Designing a nanobody against a Death-on-curing family protein

The starting design is a 124-residue nanobody (VHH), modelled against a Death-on-curing family protein from Bacillaceae, or possibly one domain of it.

Target sequence: MRYILLHELKAINTLVNRVYTPDKPFGVRDEELLLEAAERPLQSLFGEEAFPTFWLKCAALFSTTLKNRPFYYGNRRTGFAALVLMLHMNGYELTASENEAESFTRYVWTDRPSIGIISEWIEKHAEKREI

Starting nanobody: QVQLQESGGGLVQAGESLRLSCAASGGTLSDYNNGWFRQAPGKEREFVASITWDDEIEYAMDFVKGRFTISRDNSKNTLYLQMNSLKPEDTAVYYCAAEEVLSRSGVIPGPIYWGQGTQVTVSS

Structure prediction before any mutation:
């Protein structure tokens, strides 16, 4: 299983900001909150993994990036792009339409559903890639 | 160090409810990951429910979801387990637990502190 690393989250944010808000300042607003988001999928809880499935790990990364807002700009786009990259790195592709993905991302940003609810949505909208 | 004391156990009939309490001293519960575990005679201690320092809740899915509710009252520094529709299979000693949070990400596991336990007995 491959995870999105701290420096990869930063790189994704730079890329999405270059495309969508090139005139805004780039950078990390809060390094501690960024580290928390990057490491959240590896959280331990009472001697066990807090997020034991791949889907829960994807949801933990996505949710915590949106919740913590570690960048000055592009947090929502960064969180979603990181989710897509994590799926791809592990042999999956997102099957949600652009409209479905946008609506769900906004729902997570605004309403902050549980990581369990987010993981179920991700699993429903991901398929294993064929070679 | 945090110290934990459970209360609210007892003997009840099947279908009844109990609320367990876990009072904490020597530390603030909301700085810890908190949990309820149980141990039936001749069995290993098993997870029942948890609430993290940042308010994420988890239940043991197979036998407690929908009947049990974990909650934390920060003003009273107390953890609760509301147990509804009790069954004889729920008979066990129930333990409150607090896991020290060493980092916000939780990658490094902290020490776990346990209460003494409270007996719950459900008769048919």
């Amino acid at each position: 299983m491959r995870y999105i690393l701290l420096h990869e989250l930063k790189a994704i944010n730079t890329l999405v900001n270059r495309v969508y808000t090139p005139d805004k300042p780039f950078g990390v607003r809060d390094e501690e909150l960024l580290l928390e988001a990057a490491e959240r999928p590896l959280q331990s809880l009472f001697g066990e993994e807090a997020f034991p499935t791949f889907w829960l790990k994807c949801a933990a990364l996505f949710s915590t990036t949106l919740k913590n807002r570690p960048f000055y700009y592009g947090n929502r786009r960064t969180g979603f792009a990181a989710l897509v990259l994590m799926l791809h790195m592990n042999g999956y592709e997102l099957t949600a339409s652009e409209n479905e993905a946008e609506s769900f991302t906004r729902y997570v940003w605004t309403d902050r559903p549980s990581i369990g609810i987010i993981s179920e949505w991700i699993e429903k909208h991901a398929e294993k890639r064929e070679i | 160090q945090v110290q934990l004391q459970e209360s609210g156990g007892g003997l009840v009939q099947a279908g009844e409810s109990l609320r367990l309490s876990c009072a904490a001293s020597g530390g603030t519960l909301s700085d810890y990951n908190n949990g309820w575990f149980r141990q039936a005679p001749g069995k290993e201690r098993e997870f029942v429910a948890s609430i993290t320092w940042d308010d994420e809740i988890e239940y043991a899915m197979d036998f407690v979801k929908g009947r049990f509710t974990i909650s934390r009252d920060n003003s009273k520094n107390t953890l609760y387990l509301q147990m509804n529709s009790l069954k004889p299979e729920d008979t066990a000693v129930y333990y409150c637990a607090a896991e020290e949070v060493l980092s916000r990400s939780g990658v490094i596991p902290g020490p776990i502190y346990w209460g003494q336990g409270t007996q719950v007995t459900v008769s048919s």

Residues are numbered sequentially along each chain, not by an antibody scheme. Every structure and binding outcome here is computed, and none has been measured.

The nanobody sits across a target loop and the helix beside it. The loop's L45 and F46 lie against binder N33 in CDR1 and E99 in CDR3. Binder T52 also touches L45, while F37, A97 and I112 surround F46. Binder E99 hydrogen-bonds to the backbone of target F46, and binder G106 pairs backbone to backbone with target S44.

Along the helix, binder R104 forms a salt bridge with target E36, S105 hydrogen-bonds to target E39, and V107 rests against target E39 and L42. In CDR2, D54 forms salt bridges with target R40 and K67. Each round is compared with the template, the best design up to that point.

1. What happens with S to Y at position 50, R to D at position 104 and G to Y at position 106? Predicted affinity decreases. Y50 in CDR2 gains firmer contact with target L45, and Y106 reaches target L35 and E36, but the backbone pairing with S44 disappears. D104 gives up the salt bridge to target E36, and binder S105 loses hold of E39. Trading polar anchors for bulk may explain the decline, though no single substitution can be blamed.

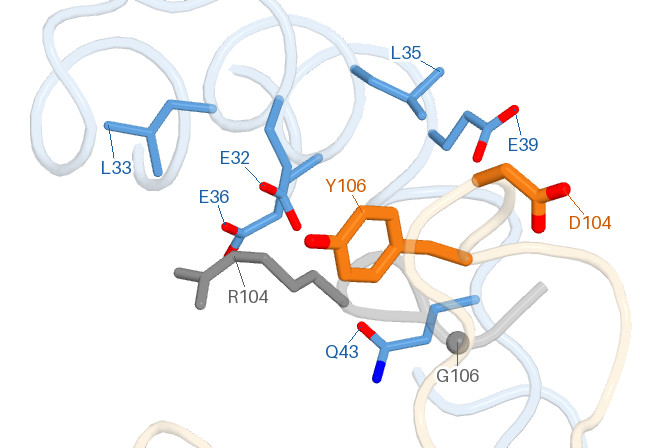
G to Y at 106 and R to D at 104 near target E32, L35, E36 and E39, with old side chains gray, new ones orange and target residues blue. Here and below, any dashes link polar atoms that lie close in one sampled model; some don't hold up in repeat predictions, and the text doesn't count them.

2. What does E to Q at position 100 do? It is predicted to be harmless, with no real gain. Neither side chain makes lasting contact with the target, so the charge at this CDR3 position seems to matter little. The template stays as it is.

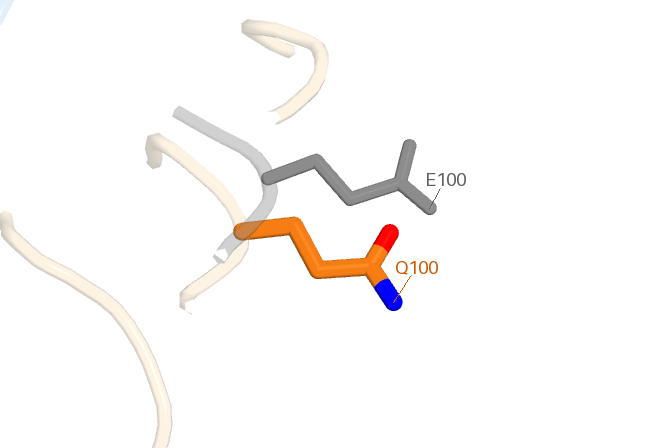
E to Q at 100, with no target residue close enough to draw.

3. How does E to Y at position 99 fare? The variant is expected to be a much weaker binder. The glutamate lies against target L45 and F46 and accepts a hydrogen bond from the F46 backbone. With tyrosine, no reliable binding arrangement emerges. The ring probably cannot reproduce that bond in the space available.

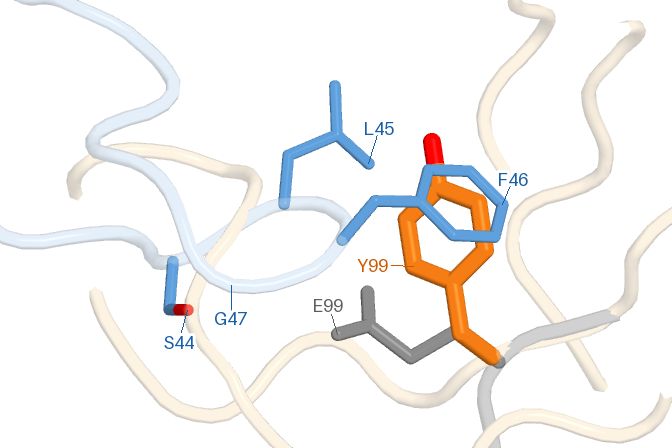
E to Y at 99 beside target S44, L45, F46 and G47, with the variant laid onto the template's pose.

4. What follows from G to H at position 35? Predicted affinity is far lower. This CDR1 glycine only grazes target F46, and the histidine variant cannot be placed on the target with confidence. Having no side chain, glycine may be what leaves room for the F46 ring.

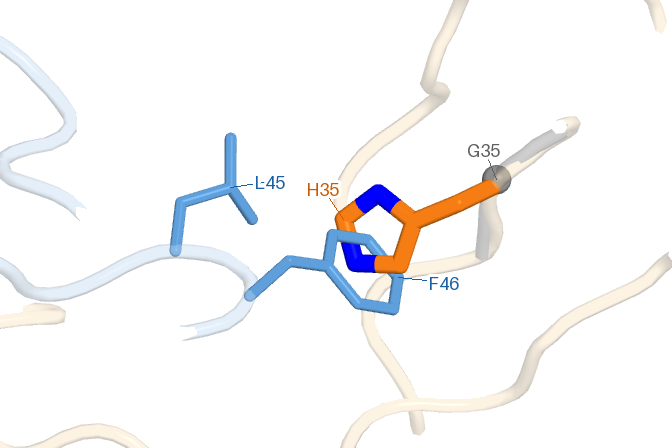
G to H at 35 near target L45 and F46, overlaid on the template's pose.

5. What comes of A to S at position 98, E to R at position 99 and G to N at position 106? Together they are predicted to be very harmful, and the modelled complex becomes uncertain. Binder A98 only brushes target F46, but E99 and G106 both bond to the target loop's backbone. Arginine cannot accept a hydrogen bond as glutamate does, a plausible cause that this round does not isolate.

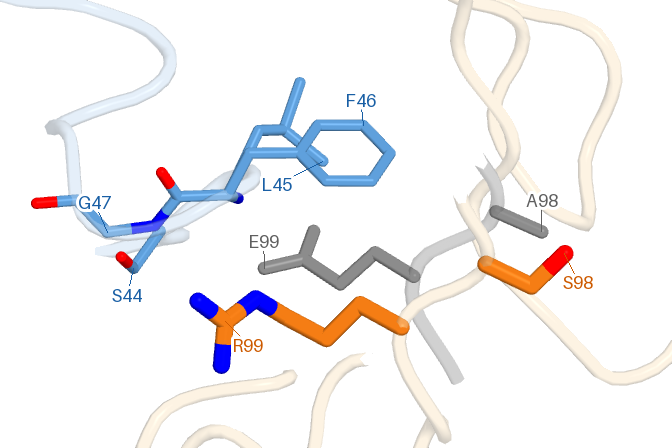
E to R at 99 and A to S at 98 near target S44, L45, F46 and G47.

6. What is the effect of I to F at position 112? Predicted affinity is essentially unchanged. The phenylalanine keeps this CDR3 position against target F46 and extends to G47. Either hydrophobic side chain appears to serve, and the template keeps isoleucine.

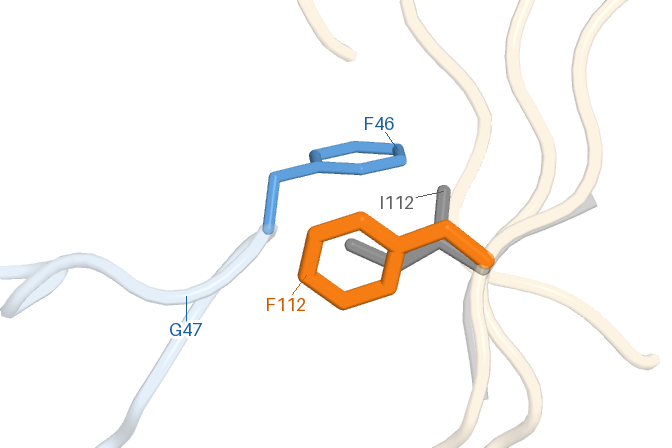
I to F at 112 beside target F46 and G47.

7. How does the design respond to S to Y at position 105? It is expected to be a weaker binder. The serine sits against target E39 and hydrogen-bonds to it, whereas the tyrosine variant has no dependable placement. Tyrosine also has a hydroxyl, but probably holds it too far out to make the same bond.

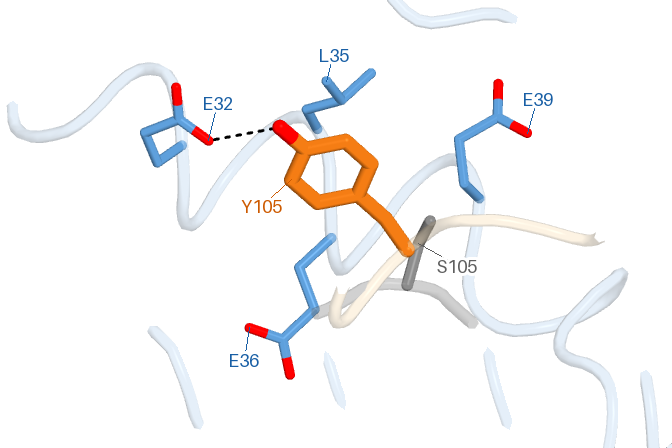
S to Y at 105 near target E32, L35, E36 and E39.

8. What about D to E at position 54, E to L at position 56 and V to N at position 107? The set is predicted to be harmless but no improvement, so it is not kept. E54 retains the salt bridge to target R40, loses the one to K67 and stays near the like-charged E36. L56 in CDR2 only skims target R40. N107 hydrogen-bonds to target E39 while still touching L42. Small gains and losses may cancel.

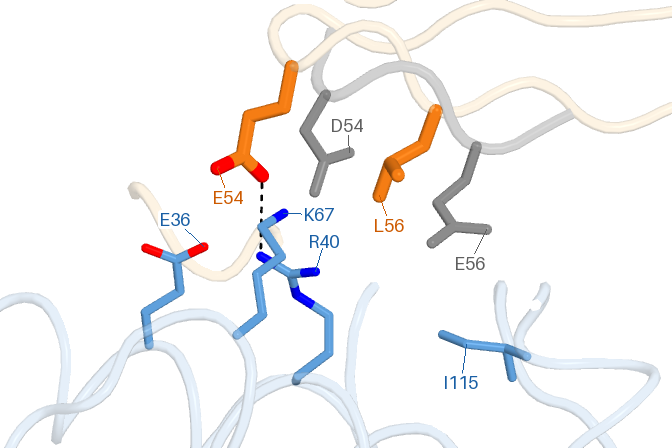
D to E at 54 and E to L at 56 among target E36, R40, K67 and I115.

9. What does I to E at position 108 bring? Predicted affinity increases, and this variant becomes the template. Neither residue at this CDR3 position touches the target consistently, although neighbouring binder P109 now rests against target S44. An effect on the shape of CDR3 is possible, but the contacts do not clearly explain the gain.

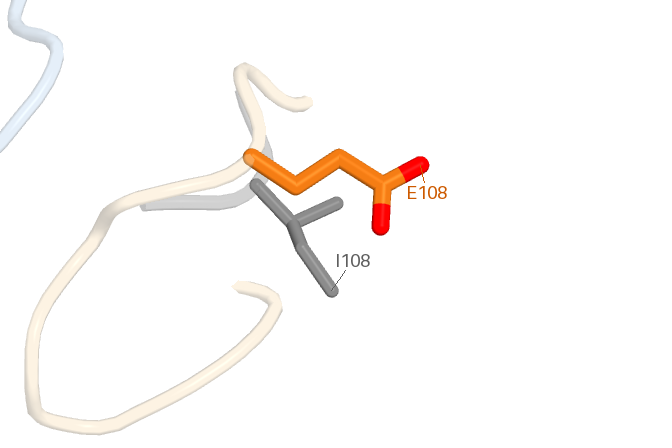
I to E at 108, with no target residue within drawing range.

10. What happens with S to T at position 103? Predicted affinity stays about level. Both residues remain clear of the target, so the added methyl group in CDR3 has little to act on. A salt bridge from binder D54 to target K67 reappears, without evident benefit, and serine is retained.

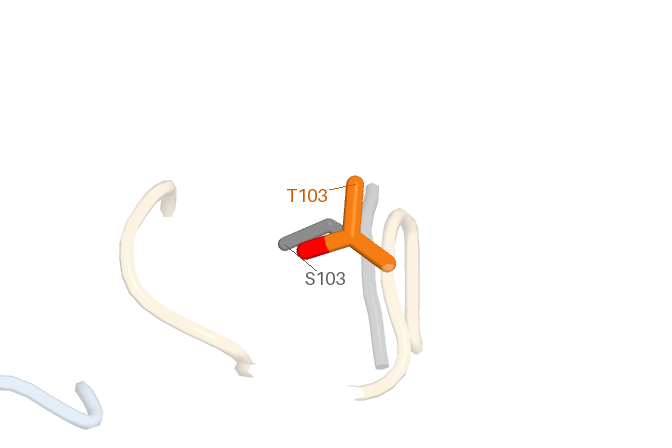
S to T at 103, with no target residue near enough to show.

11. How do N to K at position 33, E to I at position 58 and E to Q at position 100 fare? They are predicted to be helpful, and all three enter the template. K33 keeps contact with target L45, no longer leans on F46, and hydrogen-bonds to target S44, including its backbone. In CDR2, I58 settles against target L45 and F51, a greasy patch better suited to isoleucine than to glutamate, which hardly touched the target. Binder F47 and S50 also close in on L45, as T52 and E99 draw away from it. Q100 still makes no contact, so positions 33 and 58 are the likelier sources, but the credit cannot be divided.

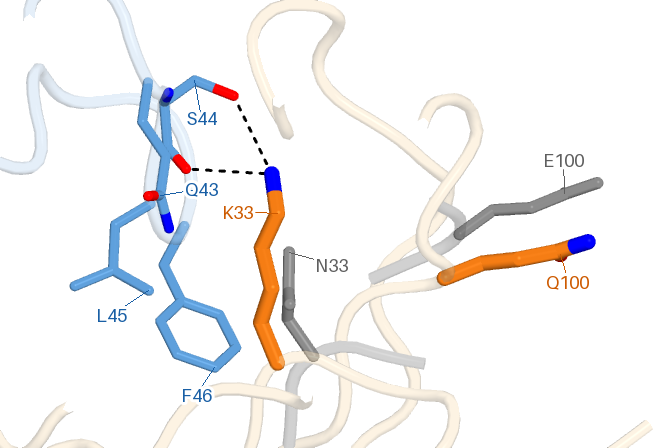
N to K at 33 and E to Q at 100, with target Q43, S44, L45 and F46.

12. What follows from W to Y at position 53? The result is expected to be a stronger binder, and it becomes the template. In CDR2, tryptophan simply lay against target Q43, while tyrosine hydrogen-bonds to both Q43 and R40. Binder S105 adds a backbone hydrogen bond to R40, though D54 loses its salt bridge to target K67. A ring tipped with a hydroxyl seems to suit this polar surface better.

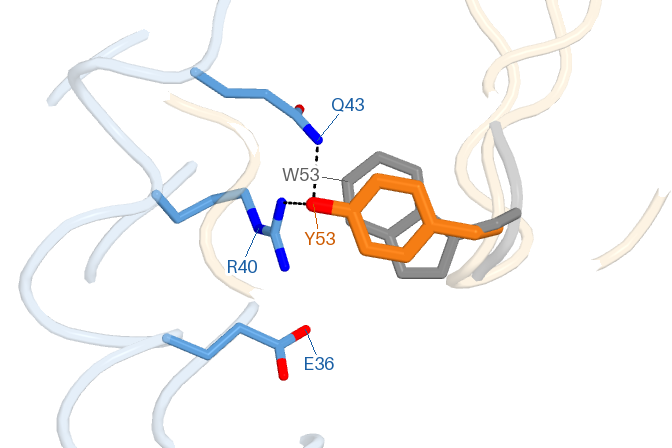
W to Y at 53 near target E36, R40 and Q43.

13. What comes of G to Y at position 35, E to A at position 56 and G to D at position 106? Predicted affinity decreases sharply, and no trustworthy complex is found. In the template, binder E56 touches target I115 and bonds to its backbone, which an alanine side chain cannot do. The two glycines adjoin target F46 and S44, respectively. Crowding at position 35 would fit round 4, but any of the three could contribute.

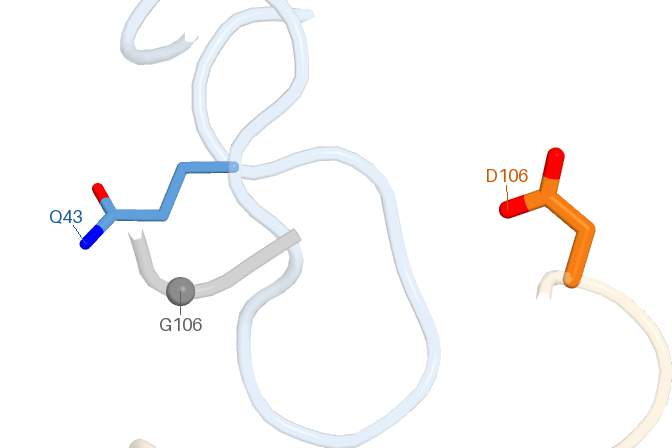
G to D at 106 near target Q43, with the variant superimposed on the template's pose.

14. What does K to L at position 33 do? It is predicted to be harmful. Leucine preserves the contact with target L45 but has no amino group to bond with S44. Binder Y53 also loses its bonds to target R40 and Q43, and S105 its bond to R40, while the D54 salt bridge to target K67 returns. The lysine's tip appears to help hold the wider polar network in place.

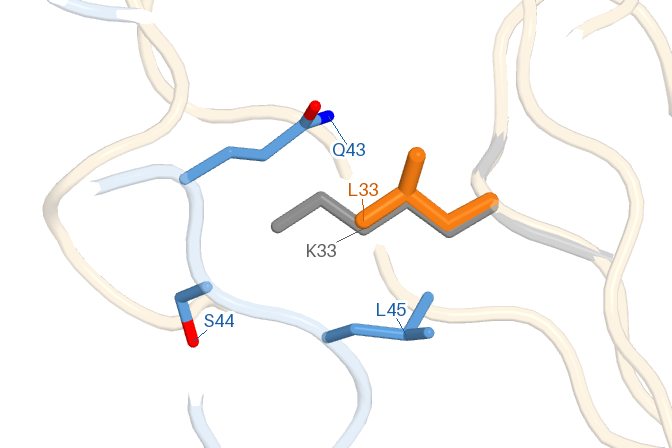
K to L at 33 beside target Q43, S44 and L45.

15. What is the effect of G to I at position 35, S to R at position 50 and P to A at position 109? The variant is expected to be a far weaker binder, with no convincing fit to the target. Isoleucine adds bulk beside target F46, and arginine puts a long, charged side chain where serine met target L45. Binder P109 only grazed target S44. Crowding around L45 and F46 is a reasonable guess, though the effects are not separated.

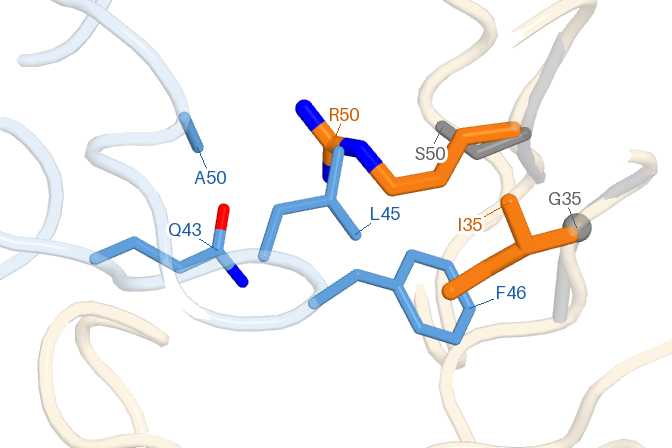
S to R at 50 and G to I at 35 near target Q43, L45, F46 and A50, laid onto the template's pose.

16. What about E to I at position 99, S to R at position 105 and P to N at position 109? Predicted affinity is much lower, and the binder's position is unresolved. Isoleucine cannot make E99's hydrogen bond to the target F46 backbone. Arginine might seem a match for target E39, but it is far larger than the serine that bonded there. Losing proline may also loosen CDR3. The share of each is unknown.

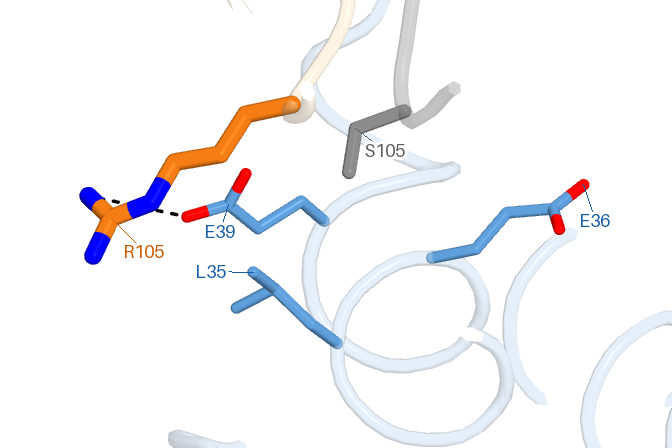
S to R at 105 near target L35, E36 and E39.

17. How does K to P at position 33 fare? It is predicted to be very harmful. Proline still touches target L45, but the bonds to S44 vanish. Binder Y53 shifts from target R40 and Q43 to E36, and S105 lets go of R40. The losses resemble those with leucine, so the steeper fall may reflect proline's constraint on the CDR1 backbone.

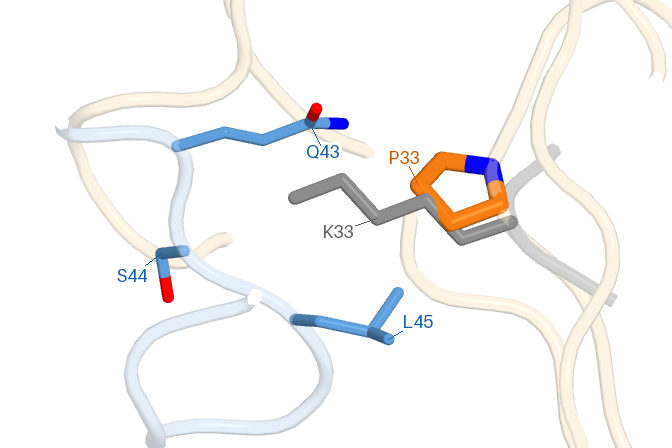
K to P at 33 beside target Q43, S44 and L45.

18. What happens with D to R at position 55, S to Y at position 105 and I to V at position 112? Predicted affinity decreases greatly, and the model finds no secure placement. Binder D55 in CDR2 had no lasting contact, while S105 bonded to target E39 and R40, and I112 lay against F46. Tyrosine at 105 was unfavorable alone in round 7, and the charge reversal or the shorter valine may add to the damage.

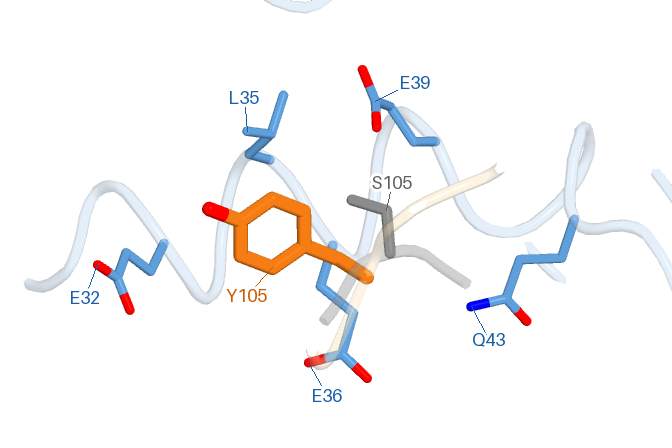
S to Y at 105 among target E32, L35, E36, E39 and Q43.

The best design is the template from round 12, with a confidently modelled interface and far higher predicted affinity than the start. It carries N to K at position 33, W to Y at position 53, E to I at position 58, E to Q at position 100 and I to E at position 108.

Final nanobody: QVQLQESGGGLVQAGESLRLSCAASGGTLSDYKNGWFRQAPGKEREFVASITYDDEIIYAMDFVKGRFTISRDNSKNTLYLQMNSLKPEDTAVYYCAAEQVLSRSGVEPGPIYWGQGTQVTVSS

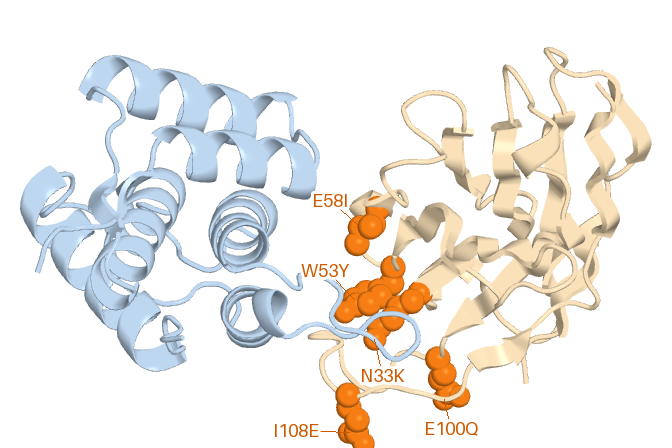
The whole final complex, with the target pale blue, the binder pale orange and side chains that differ from the start as orange spheres.

The predictions favor a binder that encloses the target's L45 and F46 while hydrogen-bonding to the loop that carries them. Binder F37, A97 and a sizeable hydrophobic residue at 112 line the space for F46, with glycine at 35 apparently leaving room. Glutamate at 99 bonds to the F46 backbone, and lysine at 33 and glycine at 106 hold target S44. A small serine at 50 meets target L45, and isoleucine at 58 covers target F51.

On the neighbouring polar surface, the models favor tyrosine at 53 for target R40 and Q43, an acidic residue at 54 for R40, and serine at 105 for E39. Glutamate at 108 is favored for unclear reasons, while positions 100 and 103 tolerate conservative changes.

The predictions argue against bulk at 35 or 105, against replacing E99, and against a nonpolar residue at 33. Changes to G106 also look risky, although they appear only alongside other substitutions.